Mutations in a nanobody against an anti-sigma factor antagonist

The target is an anti-sigma factor antagonist from Thiotrichaceae.

Target sequence: MQVSTQTQGRFTIATILDTRMDATIAPQLKHSIAQLINEGHNCIILDISAVTFMDSSSLGALVSLLKMLGNRGDLIITGARGIVADLFKLTRMDRVFRMAVDVDTALGASLATA

Starting nanobody, numbered sequentially along the chain: QVQLQESGGGLVQPGGSLRLSCAASGFIFRLDLMSWVRQAPGEGREWVSSIRWYTGKAYYADSVKGRFTIARDNVKNTLYLLMDSLKSDDTAVYYCAKLDGSPPSNKENIYWGQGTQVTVSS

All structures and effects on binding described here come from computed models of the complex, not from measurements.

1. The mutation P104D replaces a proline in the binder's CDR3 loop that rests against target T7. Predicted binding is essentially unchanged, and the starting sequence remains the working design. The aspartate finds no stable partner on the target, which suggests that the contact with T7 contributes little in this design.

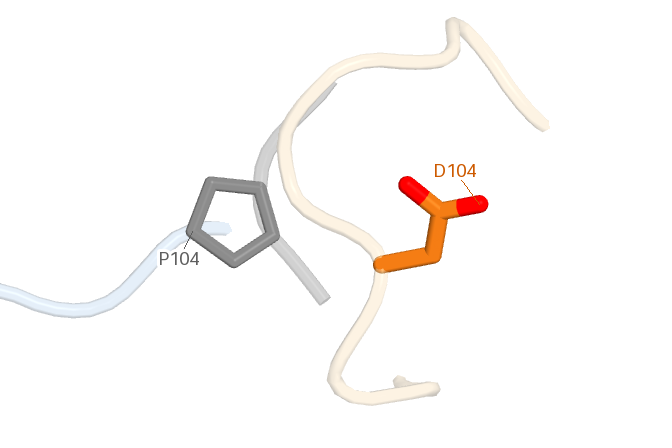
P104D is shown with the old binder laid onto the new pose, the old side chain in gray and the new in orange; target residues, blue in other close-ups, are too distant to appear. Only one of the repeated predictions is pictured each time, with dashes for its possible hydrogen bonds; the text goes by what most predictions agree on, which may be fewer bonds.

2. In CDR2, Y59F removes the hydroxyl from a tyrosine that lies against target D102 and D104 and forms a hydrogen bond with the latter. Predicted affinity falls, so the tyrosine is kept. The mutant has no reliably modelled pose from which to read contacts. Because phenylalanine preserves the ring, the likely cause is the missing hydrogen bond to the target aspartate.

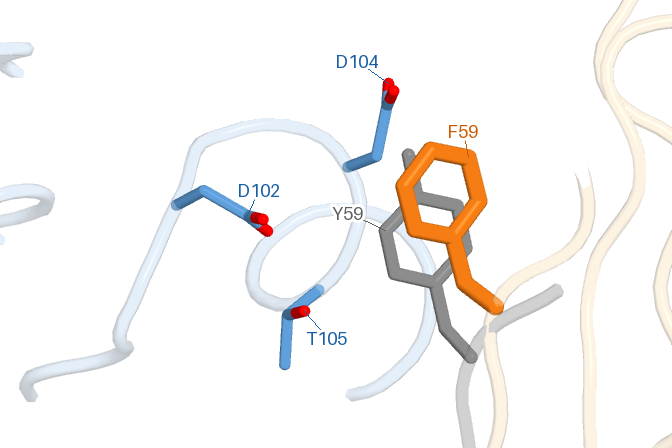
Y59F is shown beside target D102, D104 and T105.

3. R52Y exchanges a CDR2 arginine for tyrosine. The arginine forms a hydrogen bond with target Q8 and a salt bridge with target D104. The mutant is expected to be a much weaker binder and is set aside. Its position on the target is uncertain, but a rigid, neutral ring cannot replace a salt bridge and may be unable to reach both partners.

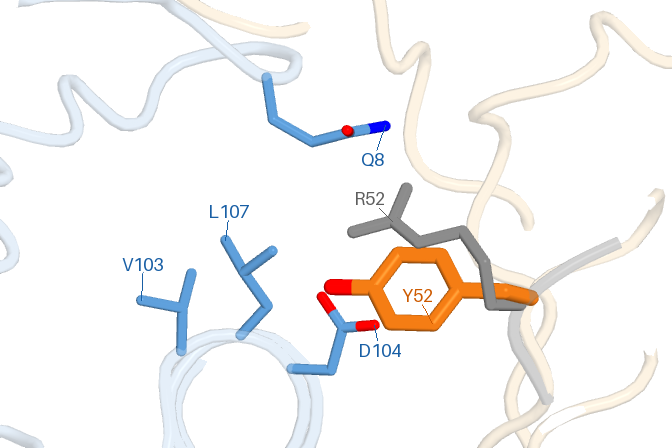
R52Y is laid onto the earlier design's pose, near target Q8, V103, D104 and L107.

4. G101L adds a hydrophobic side chain in CDR3, where the glycine only grazes target Q8. Predicted affinity increases, and this mutant becomes the working design. The leucine packs against target Q8 and L107, and its backbone hydrogen-bonds to that of target G9. Binder S105 gains main-chain bonds to target G9 and R10, and binder R52 now packs against target D104. In exchange, binder L31 and L99 lose their backbone bonds to Q8, and binder L33 loses contact with D104. The leucine probably fills space between the target's strand and helix, helping CDR3 settle along the neighboring loop.

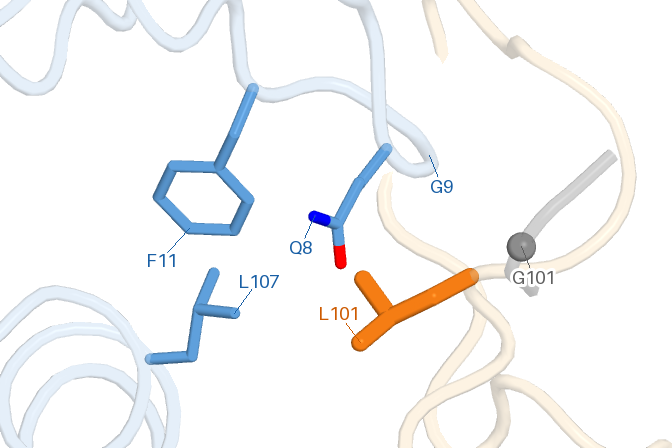
G101L is shown among target Q8, G9, F11 and L107.

5. R52K retains the positive charge of the binder arginine, which hydrogen-bonds to target Q8 and meets target D104 through both packing and a salt bridge. Predicted binding is greatly reduced, and the arginine stays. No dependable pose emerges for the mutant. Charge alone appears insufficient: lysine is shorter and ends in a single amine, whereas arginine's broad guanidinium group can donate hydrogen bonds to well-separated partners.

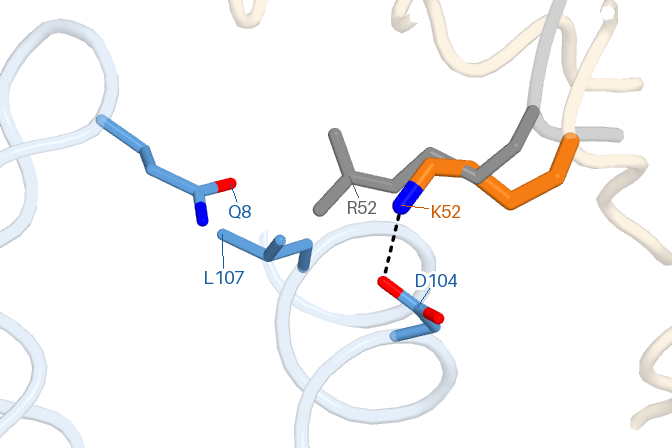
R52K is shown with target Q8, D104 and L107.

6. P104L puts leucine in place of the CDR3 proline, which still lies against target T7. Predicted affinity decreases, and the mutation is dropped. The leucine makes no lasting contact, and the main-chain bonds from binder L101 to target G9, and from binder S105 to target G9 and R10, disappear. Proline may hold the loop in a shape that supports these bonds. They were absent from the starting design, which could explain why P104D was tolerated there.

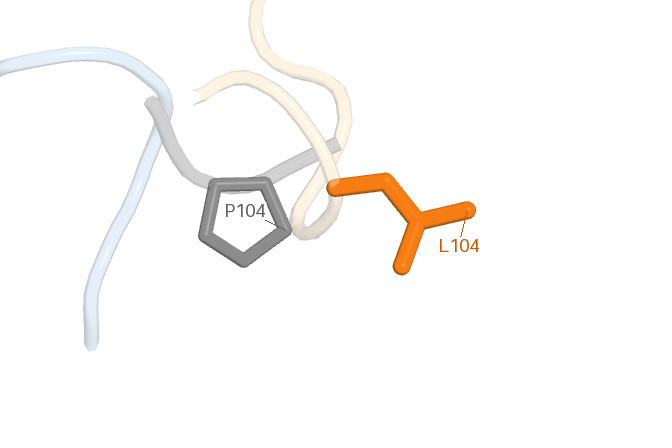
P104L is shown with the old binder laid onto the new pose and no target residue close enough to draw.

7. N109D converts a CDR3 asparagine, which has no stable target contact in the working design, to a negatively charged residue of similar size. Predicted binding is improved, and the mutation is carried forward with G101L. The aspartate packs against target R10 and forms a salt bridge with it. This pairing seems to outweigh the loss of binder P104's contact with target T7, binder S105's main-chain bond to R10 and binder E108's packing against R10.

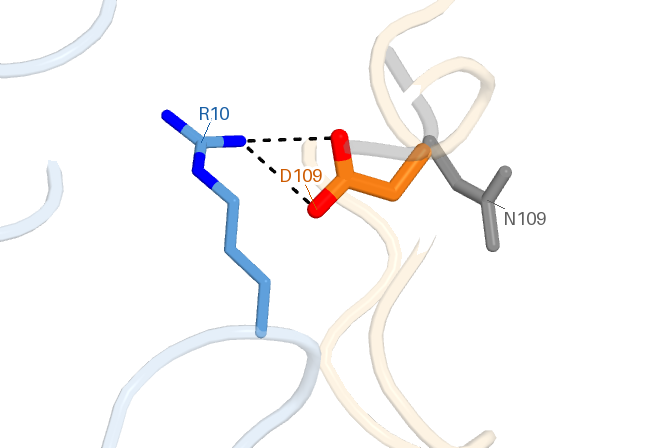
N109D is shown next to target R10.

8. In CDR1, R30S replaces an arginine that has no consistent contact with the target. Predicted affinity stays about the same, and the working design keeps its arginine. Serine does not engage the target either, so neither length nor positive charge seems to matter much here.

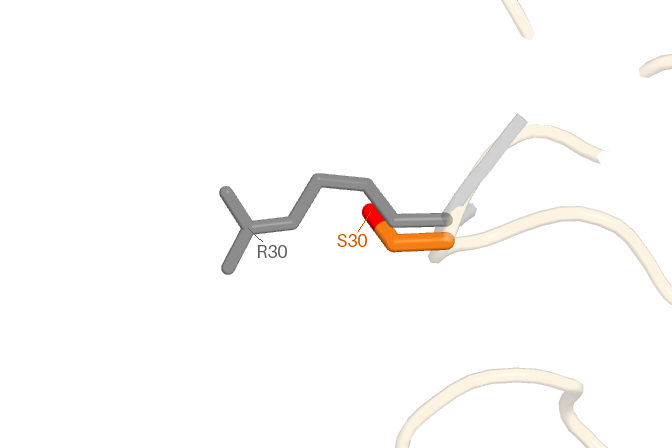
R30S is shown with no target residue within drawing distance.

9. L101F substitutes an aromatic ring for the CDR3 leucine that packs against target Q8 and L107 and shares a main-chain hydrogen bond with target G9. The mutant is expected to be a weaker binder, so leucine is retained. Phenylalanine touches Q8, G9 and L107, but the bond to G9 is gone. Elsewhere, binder R45 gains hydrogen bonds to target L111 and T113, evidently without compensating. The bulkier ring may push the CDR3 backbone out of its favored alignment.

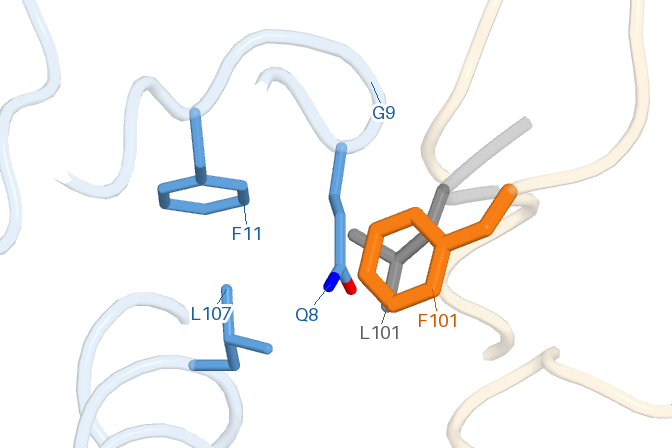
L101F is shown among target Q8, G9, F11 and L107.

10. A97M lengthens a small side chain at the base of CDR3 that only brushes target L111. Predicted affinity falls sharply, and the mutation is discarded. The mutant cannot be placed on the target with confidence. Since binder V37, I110 and W112 already pack around L111, a plausible explanation is that methionine crowds the space this target leucine occupies.

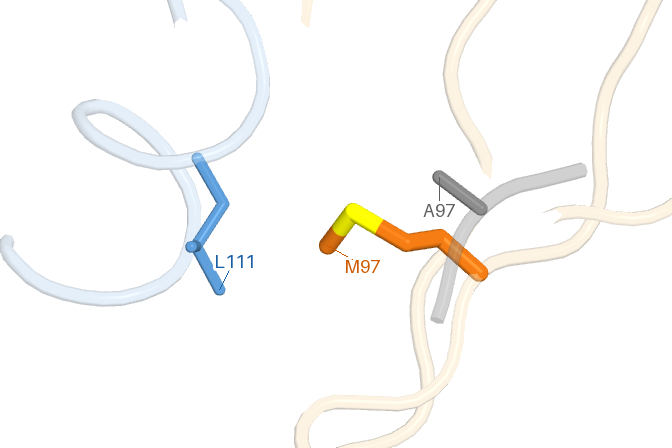
A97M is shown beside target L111.

11. L101H places a polar ring at the CDR3 position where leucine contacts target Q8 and L107 and bonds through its backbone to target G9. Predicted binding is about unchanged, and the working design stays as it is. Histidine preserves the Q8 packing and the G9 bond but loses L107. Binder L31 and L99 regain backbone bonds to Q8, and L99 also packs against it, while binder V37 loses contact with target L111. These changes may roughly cancel. The contrast with phenylalanine suggests that preserving the G9 bond matters more than adding hydrophobic bulk.

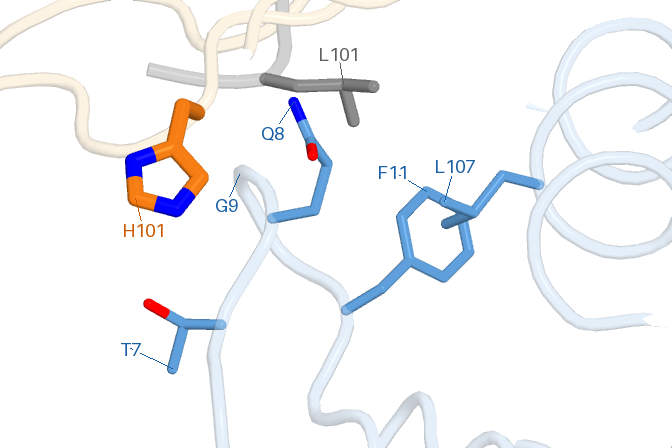
L101H is shown with target T7, Q8, G9, F11 and L107.

12. F29S replaces a CDR1 phenylalanine, which makes no persistent contact with the target, with a small polar residue. Predicted affinity rises, and the working design becomes F29S+G101L+N109D. The serine makes no stable contact either, so the contacts do not explain the gain. An indirect effect on the shape of CDR1 is possible.

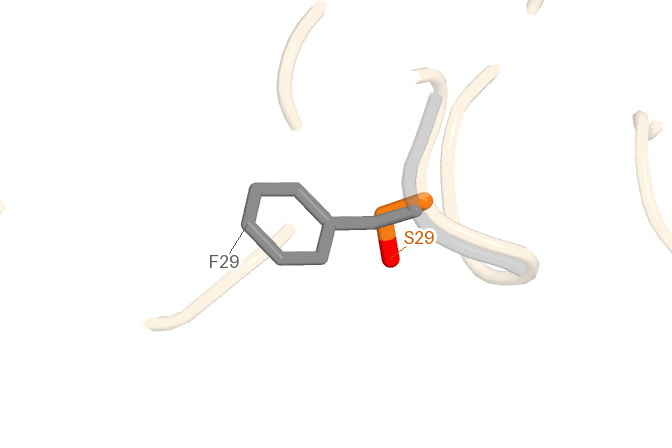
F29S is shown with no target residue near enough to appear.

13. S50T adds a methyl group to a CDR2 serine that lightly touches target G108. Predicted binding is strongly reduced, and serine is kept. The model gives no trustworthy pose for this mutant. Glycine lets a partner approach the target helix very closely, and binder W47 already lies against G108, so there may be no room for a branched side chain.

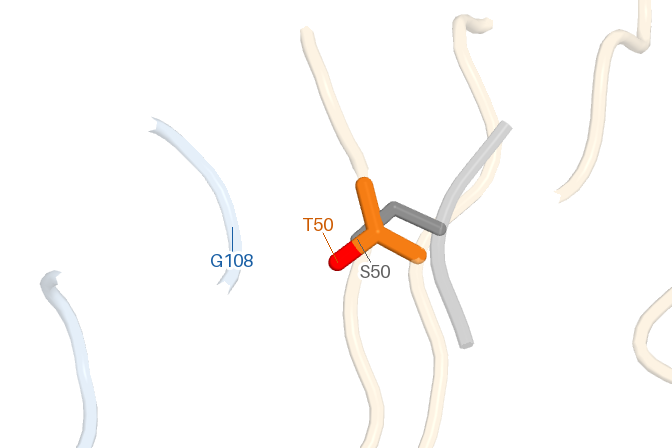
S50T is shown near target G108.

14. L101F is now made in the working design that includes F29S. The binder leucine again contacts target Q8 and L107 and has its main-chain bond to target G9. Predicted affinity decreases steeply, and leucine remains. This time the complex is too uncertain to assign contacts. The result agrees with the earlier inference that phenylalanine fits poorly here, although the reason for the larger penalty is unclear.

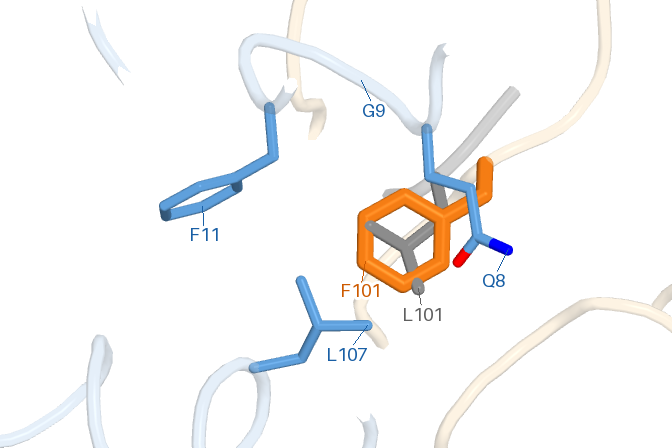
L101F is shown in this background with target Q8, G9, F11 and L107.

15. R52G removes the CDR2 side chain that hydrogen-bonds to target Q8 and forms a salt bridge with target D104. The mutant is expected to be a far weaker binder and is not adopted. It has no well-defined pose on the target. Glycine can supply neither side-chain interaction and may also loosen the loop. Together with the tyrosine and lysine mutants, it suggests that the site depends on both the charge and the shape of arginine.

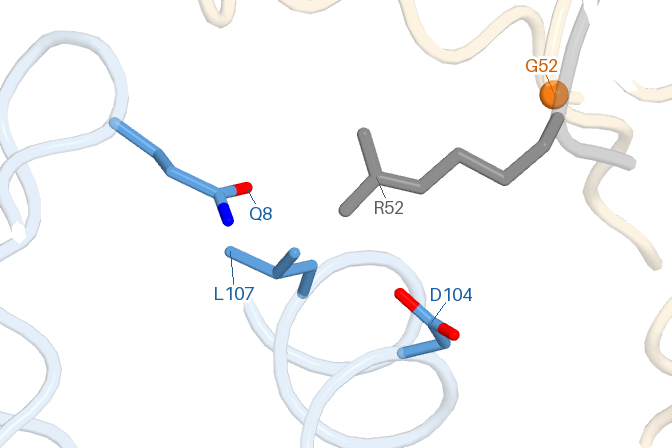
R52G is shown beside target Q8, D104 and L107.

16. A97Q introduces a longer, polar side chain at the base of CDR3, where alanine makes only marginal contact with target L111. Predicted binding is severely reduced, and alanine is retained. The mutant's placement is again unreliable. Hydrophobic methionine and polar glutamine fare similarly, which points to size as the likely problem.

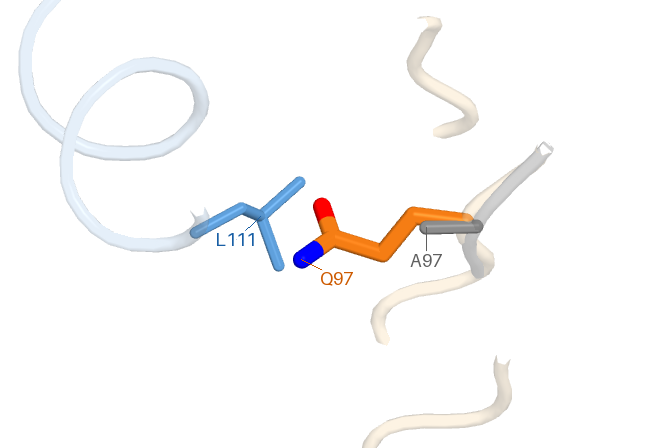
A97Q is laid onto the earlier design's pose, next to target L111.

The best design of the series is F29S+G101L+N109D. It is expected to be a much stronger binder than the starting nanobody, and its interface is modelled with confidence.

Final sequence: QVQLQESGGGLVQPGGSLRLSCAASGFISRLDLMSWVRQAPGEGREWVSSIRWYTGKAYYADSVKGRFTIARDNVKNTLYLLMDSLKSDDTAVYYCAKLDLSPPSNKEDIYWGQGTQVTVSS

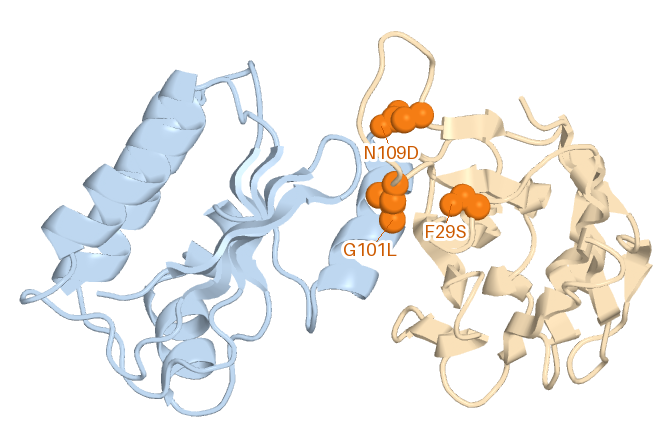
The whole final complex is shown with the target in pale blue, the binder in pale orange and the side chains that differ from the start as orange spheres.

The predictions favor a binder that covers the target helix from D104 to T113 with hydrophobic side chains. Binder L33 and L99 meet target L107, while binder V37, I110 and W112 gather around target L111. Binder W47 lies across target T105, G108 and A109, and binder R45 packs against target A112 and hydrogen-bonds to the backbone of target A114. These binder positions were not varied, so their roles rest on the modelled contacts alone.

At target D104, the predictions favor hydrogen-bond donors in CDR2: tyrosine at binder position 59 and arginine at 52, which also reaches target Q8. In CDR3, they favor leucine at 101, which spans target Q8 and L107 while keeping the main-chain bond to target G9, although histidine does about as well. Aspartate at binder position 109 complements target R10. Away from the interface, serine is preferred to phenylalanine at binder position 29, for reasons the contacts do not reveal.

The binder changes to avoid, as judged by predicted affinity, are replacing R52, removing the hydroxyl of Y59, placing phenylalanine at 101 and placing leucine at 104 when L101 is present. Binder S50 and A97 are best left small, since their light contact with the target probably reflects a close fit with little room to spare.